Designing a minibinder against a PilZ domain protein

The target is a PilZ domain protein from unclassified Candidatus Hydrogenedentes.

Target sequence: MSGYREKRGQIRSVVPMRVEVRLESGVLVEGRAANISMNGLFFLTEFSLPLGCGVRVYLTHEDRPNEHIVCSGKVSRLGDWGIAIAFDQINPAHMEILYRYIRYNGASASR

Starting binder: RVERVIEALRERGYRVEEVIEKGNITILVVVNEKRGRRIRPAYEKDADEEAVVEIVRRAFRRRAQ

The two are predicted to dock like this:
């Protein structure tokens, strides 16, 4: 997937991350990240969620199962194969972890 | 609870092939017989039952015009 340079201030990367999304309703949706940035992600799922609905997002790098990123966000776009989430709150420690993952995979682009 | 979700899905033409309960999480294996697709909605025990039915309906429905 394209995830190289984005002029509008965000680098989108292909990072092997598992995505788990929880709605306030108690529904759980799981998928695999197709791309991710510091502002949001798009993940592959067979499910569709209402635009604008608030979600809690759990991210785990497949190669580092002991590092977890938890943040809040909103459904920002619906695609044919997945859902885009725009992040709204990430604590600084988790933001640093996410930044490392994006920077590392963005530099290698192939692994 | 689970029975109500299952009944609501059946009323819409879906079949529930399996119910998996693990602690506070329920996973249904739902089949759309016309399309032969299976999906596995997951939800917490105290989830809004109508929300579960809605995500199944959305997943099986083609994009609305």
């Amino acid at each position: 997937m394209s995830g190289y340079r984005e002029k509008r201030g965000q680098i989108r990367s292909v990072v092997p991350m598992r995505v788990e999304v929880r709605l306030e309703s108690g529904v759980l949706v799981e998928g695999r990240a197709a791309n991710i940035s510091m502002n949001g992600l798009f993940f592959l799922t067979e499910f569709s969620l209402p635009l604008g609905c608030g979600v809690r997002v759990y991210l785990t790098h497949e190669d580092r199962p002991n590092e977890h990123i938890v943040c809040s966000g909103k459904v920002s776009r619906l695609g044919d194969w997945g859902i885009a989430i725009a992040f709204d709150q990430i604590n600084p420690a988790h933001m640093e972890i996410l930044y490392r993952y994006i920077r590392y995979n963005g530099a290698s682009a192939s692994r | 609870r689970v029975e109500r979700v299952i009944e609501a899905l059946r009323e819409r033409g879906y079949r529930v092939e399996e119910v998996i309960e693990k602690g506070n999480i329920t996973i249904l294996v739902v089949v759309n017989e016309k399309r032969g697709r299976r999906i596995r909605p997951a939800y917490e025990k105290d989830a809004d039952e109508e929300a579960v039915v809605e995500i199944v309906r959305r997943a099986f429905r083609r994009r609305a015009q």

All structures and binding outcomes here are computed, not measured.

What does I39K+P41V+E44D do to the starting binder? Result: predicted binding falls sharply, with no reliable docking. In the original, binder Ile39 and Pro41 rest against target Phe47, while Glu44, in the binder's fourth strand, forms a salt bridge with target Arg22. Lysine brings charge to a hydrophobic contact and aspartate shortens the acid's reach, so either may contribute. The starting design remains the incumbent, our best so far.

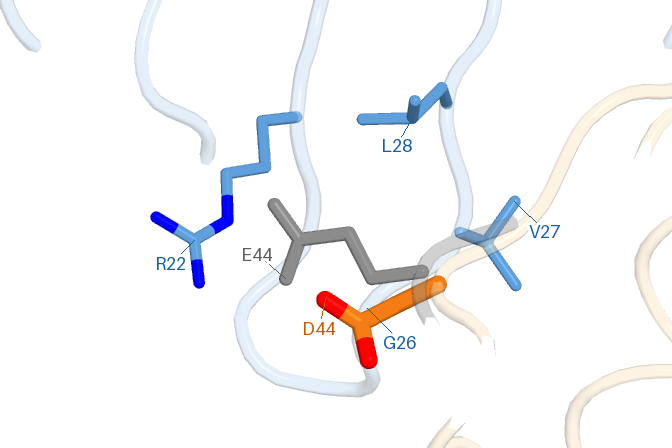
E44D laid onto the earlier pose near target Arg22, Gly26, Val27 and Leu28, with the old side chain gray, the new one orange and target residues blue. In every panel, a dashed line is a polar contact in that particular model; the description keeps to bonds found in a majority of the models.

Would A42L+I55H bind less well than the incumbent? Result: no, it is predicted to bind better. Binder position 42 keeps its backbone hydrogen bond to target Leu28, and the larger leucine adds packing against Leu28 and Glu30. In the binder's second helix, His55 touches target Val27 and Phe47 as isoleucine did. The extra packing may explain the gain, though neither substitution is tested alone. Both are carried forward.

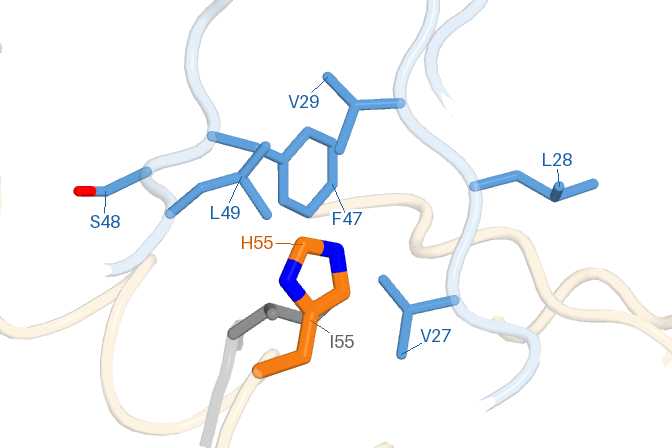
I55H beside target Val27, Val29, Phe47 and Leu49.

Does P41A+E44S cost us anything? Result: yes, a great deal of predicted binding. Binder Ala41 scarcely reaches target Phe47, where proline made good contact. Ser44 retains the backbone hydrogen bond to target Gly26 but gives up the Arg22 salt bridge and the packing on Gly26 and Leu28. Both side chains seem too small for their jobs, and the incumbent stays.

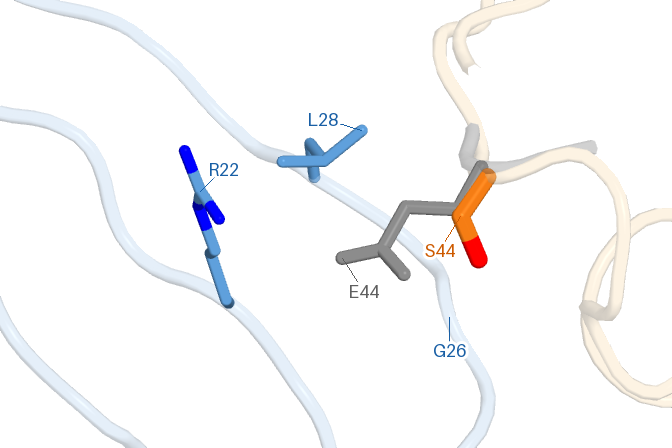
E44S beside target Arg22, Gly26 and Leu28.

Is there any benefit from I25L+R40K+D48S? Result: none; the model treats it as a liability. Binder Leu25 only grazes target Leu28, against which isoleucine packed. In a binder loop, Ser48 loses the backbone hydrogen bond and packing that aspartate had with target Ser25. Position 40 stays peripheral. New contacts elsewhere apparently fail to compensate, and the variant is dropped.

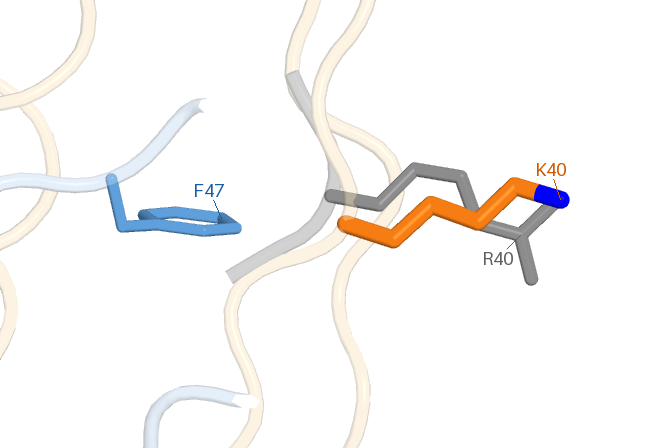
R40K near target Phe47.

Does R40E+R62E impair binding? Result: yes, severely in the prediction, which finds no convincing pose. Binder Arg40 hardly meets the target, but Arg62, in the second helix, hydrogen-bonds to the backbone of target Phe47, Gly79 and Gly82. Glutamate cannot donate such bonds, and both new acids might be repelled by target Glu46 or Asp80. We keep both arginines.

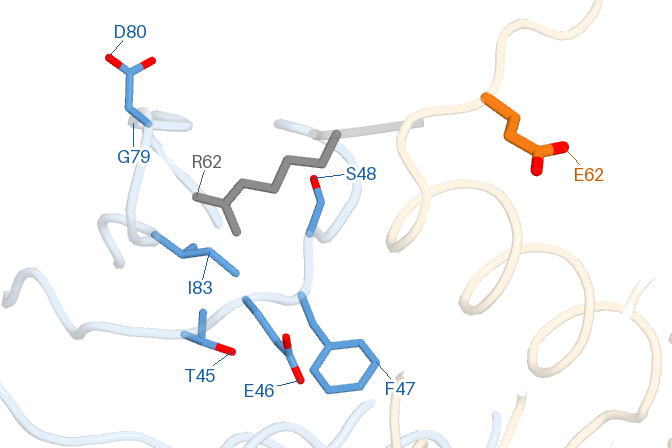
R62E laid onto the earlier pose near target Glu46, Phe47, Gly79 and Asp80.

What is the impact of E44D+A51N+R58K? Result: predicted binding drops steeply, and the placement becomes uncertain. In the incumbent, binder Glu44 pairs with target Arg22, Ala51 lies at the fringe of target Ser25 and Val27, and Arg58 leans on target Pro50. Aspartate at 44 now appears in two poor variants, suggesting that length matters as well as charge, although it has company both times. Nothing is adopted.

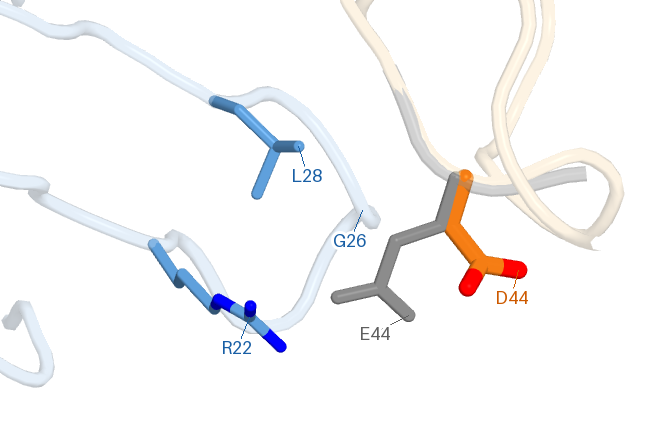
E44D laid onto the earlier pose near target Arg22, Gly26 and Leu28.

Would A47H+A59W bind less well than the incumbent? Result: yes, far less well by prediction, with no trustworthy pose. Binder Ala47 sits in a loop against target Gly26, and helical Ala59 sits against target Phe47. Alanine lets surfaces approach closely, so a ring at either site could crowd the interface. Both alanines stay.

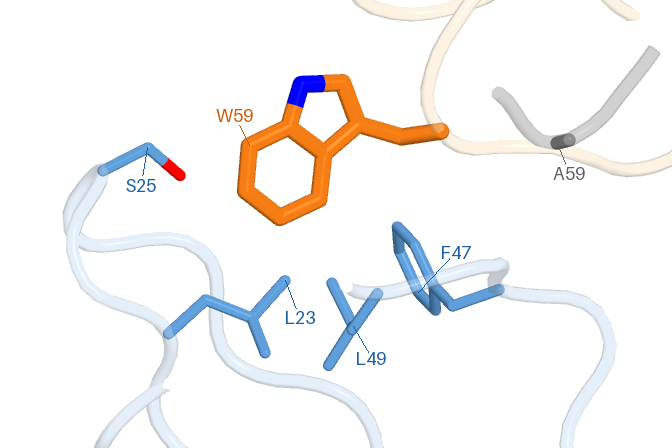
A59W with target Leu23, Ser25, Phe47 and Leu49.

Does A47Q+R63M cost us anything? Result: yes, the computed loss is large, and docking is again unreliable. Glutamine enlarges the binder residue facing target Gly26, while methionine removes the charge of binder Arg63, which lies against target Trp81. A second setback with a larger residue at 47 hints at limited room, but the lost arginine could also matter. The incumbent holds.

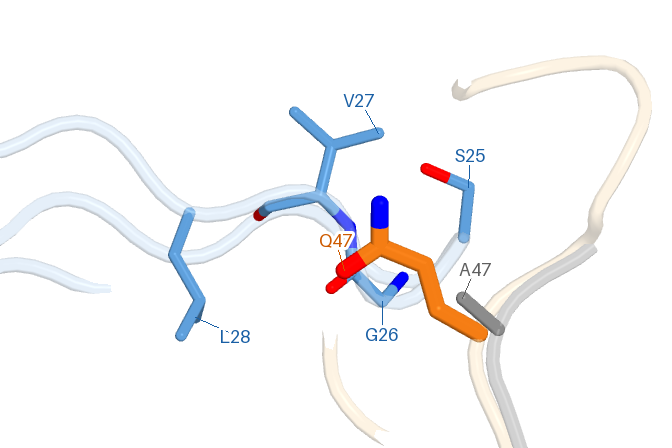
A47Q laid onto the earlier pose near target Ser25, Gly26, Val27 and Leu28.

Is there any benefit from Y43F+E54A+R62H? Result: yes, a predicted benefit. Binder position 43 barely meets the target before or after, and 54 has no lasting contact. His62 gives up arginine's backbone hydrogen bonds and instead packs against target Ser48, as binder Arg58 now does too. These contacts do not readily explain the gain. All three substitutions enter the incumbent.

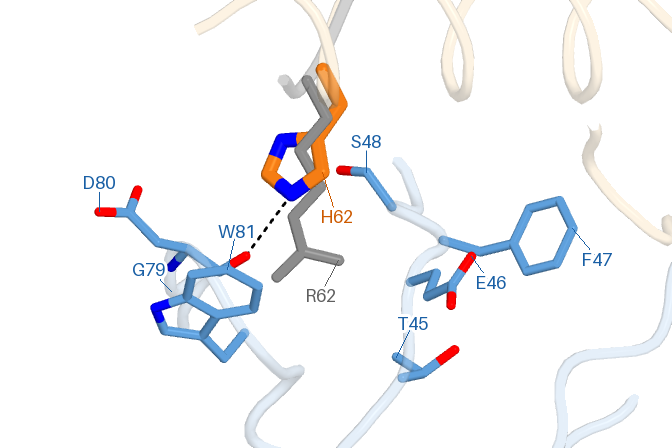
R62H near target Phe47, Ser48, Gly79 and Asp80.

Does E44L+D48E+R58Y impair binding? Result: yes, predicted binding is badly impaired, leaving no dependable pose. Leucine cannot reproduce binder Glu44's salt bridge to target Arg22. Glutamate lengthens binder Asp48, which fits against target Ser25. Tyrosine replaces the flexible Arg58, which runs along target Ser48, Leu49 and Pro50 and hydrogen-bonds to the Ser48 backbone. Any of these could be responsible, and none is kept.

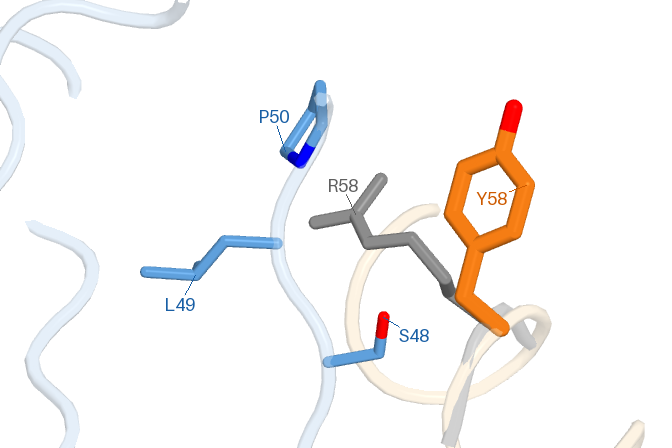
R58Y laid onto the earlier pose near target Ser48, Leu49 and Pro50.

What is the impact of L42K+A59H? Result: predicted binding is about the same. Binder Lys42 preserves the backbone bond and packing with target Leu28, and trades packing on Glu30 for salt bridges to Glu20 and Glu30. Binder His59 still touches target Phe47 and adds packing and a hydrogen bond to Glu46's backbone. Burying polar groups has a price, which may offset these additions. The incumbent is unchanged.

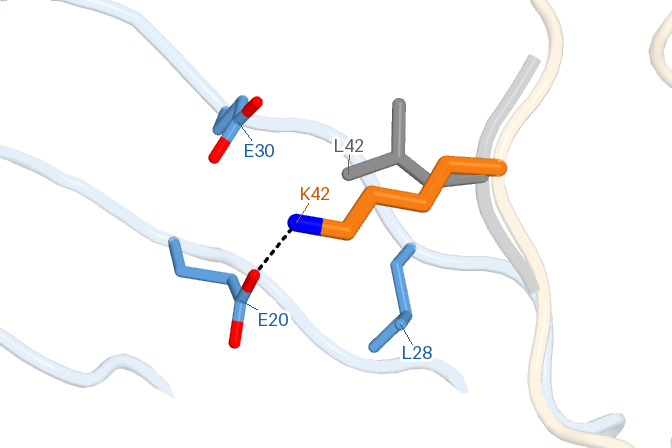
L42K beside target Glu20, Leu28 and Glu30.

Would L42K+H62R bind less well than the incumbent? Result: no, it is expected to bind better. Binder Lys42 again bridges target Glu20 and Glu30, despite the like charge of target Arg18 nearby. The restored Arg62 exchanges histidine's Ser48 contact for hydrogen bonds to the backbone of target Phe47, Gly79 and Asp80, while binder Arg58 lets go of Ser48. The new polar bonds plausibly help, though the credit cannot be divided. Both substitutions are carried forward.

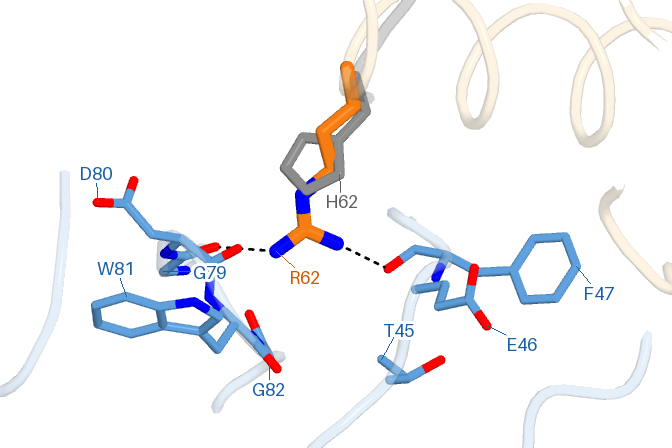
H62R near target Phe47, Gly79, Asp80 and Trp81.

Does R37Q+R40Q+V52L cost us anything? Result: yes, predicted binding is lost. These binder positions only brush the target, 37 at Glu46, 40 at Phe47 and 52 at Val27, and Gln37 loses even that contact. Binder Lys42 also loses its salt bridge to target Glu20. Removing two positive charges may weaken attraction to the target's acids, but the direct contacts say little. We set the variant aside.

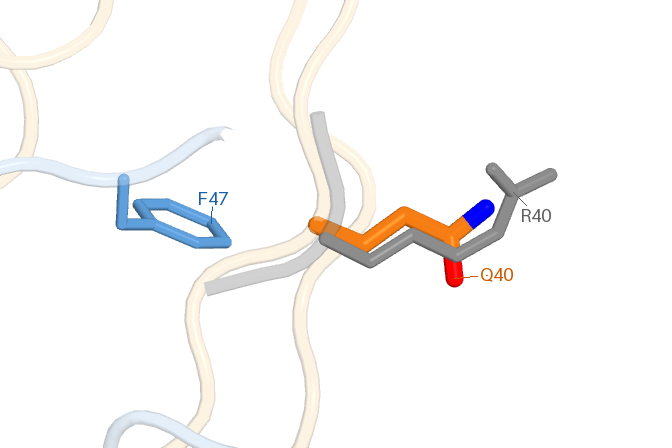
R40Q near target Phe47.

Is there any benefit from E44L+A59H? Result: none; it is a predicted liability. Binder Leu44 keeps the backbone bond to target Gly26 and packs on Gly26 and Leu28, but no longer engages Arg22. His59 again reaches target Glu46, while binder Lys42 loses its Glu20 bridge and Arg62 its bonds to Phe47 and Gly79. Since His59 appeared in a neutral variant earlier, losing Glu44 is the likelier cause. The incumbent stays.

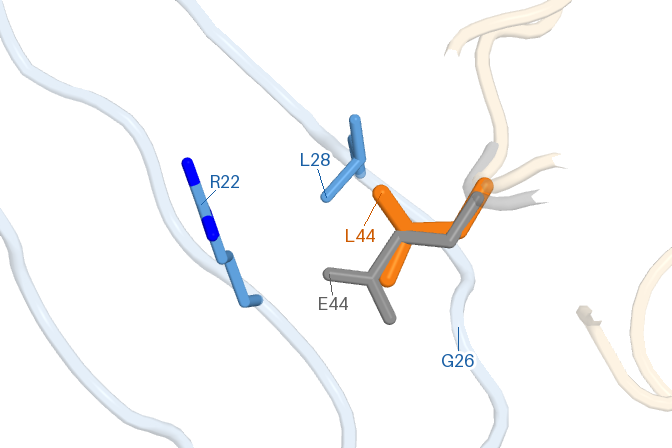
E44L beside target Arg22, Gly26 and Leu28.

Does E44W+H55E impair binding? Result: yes, heavily in the model, which cannot place the binder with confidence. Tryptophan puts a bulky, uncharged ring where binder Glu44 pairs with target Arg22. Glutamate puts a charge where binder His55 meets the hydrophobic target residues Val27 and Phe47. Both look like chemical mismatches, and neither is retained.

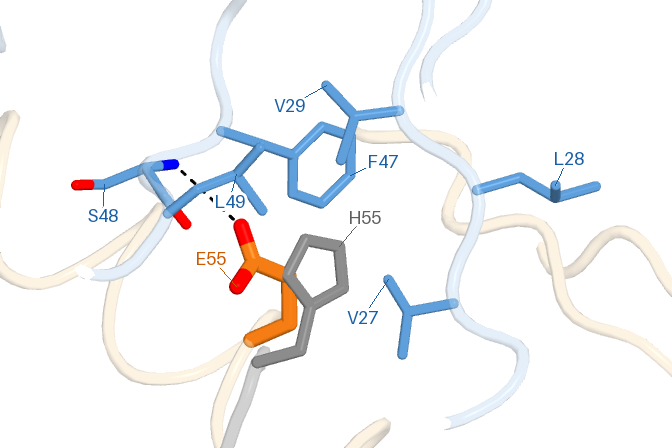
H55E laid onto the earlier pose near target Val27, Val29, Phe47 and Leu49.

What is the impact of R37H+H55F? Result: predicted binding decreases greatly. Binder His37 loses arginine's faint contact with target Glu46. Phe55 keeps target Val27 and Phe47 and also reaches Val29 and Leu49, yet binder Pro41 comes away from Phe47. The larger ring may disturb the fit, but the contacts do not account for so large a drop. The incumbent stands.

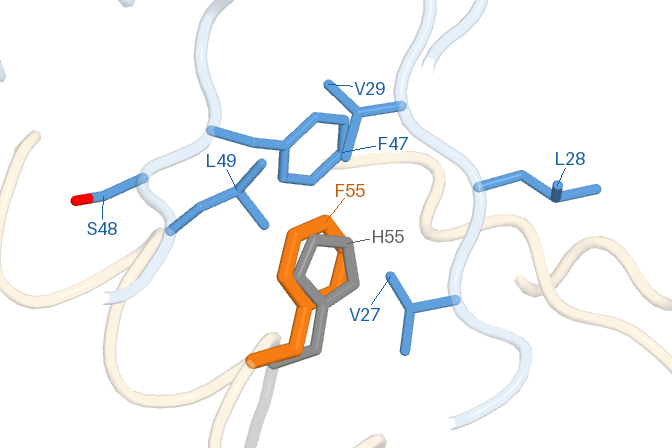
H55F beside target Val27, Val29, Phe47 and Leu49.

The best design overall is therefore the one produced by L42K+H62R. It differs from the start by A42K+Y43F+E54A+I55H, has a confidently modelled interface and is predicted to bind far better.

Final binder: RVERVIEALRERGYRVEEVIEKGNITILVVVNEKRGRRIRPKFEKDADEEAVVAHVRRAFRRRAQ

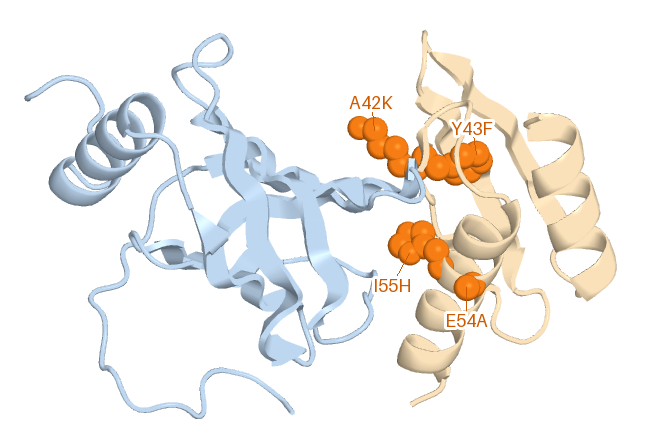
The final complex, with the target pale blue, the binder pale orange and side chains that differ from the start as orange spheres.

So what does this target want? The predictions favor a binder strand paired with the target's backbone, position 42 to Leu28 and position 44 to Gly26. At 42 they favor a long side chain that packs on Leu28, either leucine or a lysine that also reaches Glu20 and Glu30. At 44 they favor glutamate facing target Arg22, since every variant replacing it fares worse. Binder Ile25 against Leu28 and Asp48 against Ser25 complete this side.

Around target Phe47, the predictions favor close packing from binder Ile39, Pro41, His55 and Ala59, with histidine apparently tolerated at 59. Beyond these, binder Arg58 rests on target Pro50, Arg63 pairs with target Glu46, and Arg62 donates hydrogen bonds to the target's backbone, although one improved variant does without it.

The predictions disfavor enlarging binder Ala47, placing acids at 55 or 62, using phenylalanine at 55 or tryptophan at 59, and removing the arginines at 37 and 40. Because every variant combines substitutions, each of these preferences remains an inference.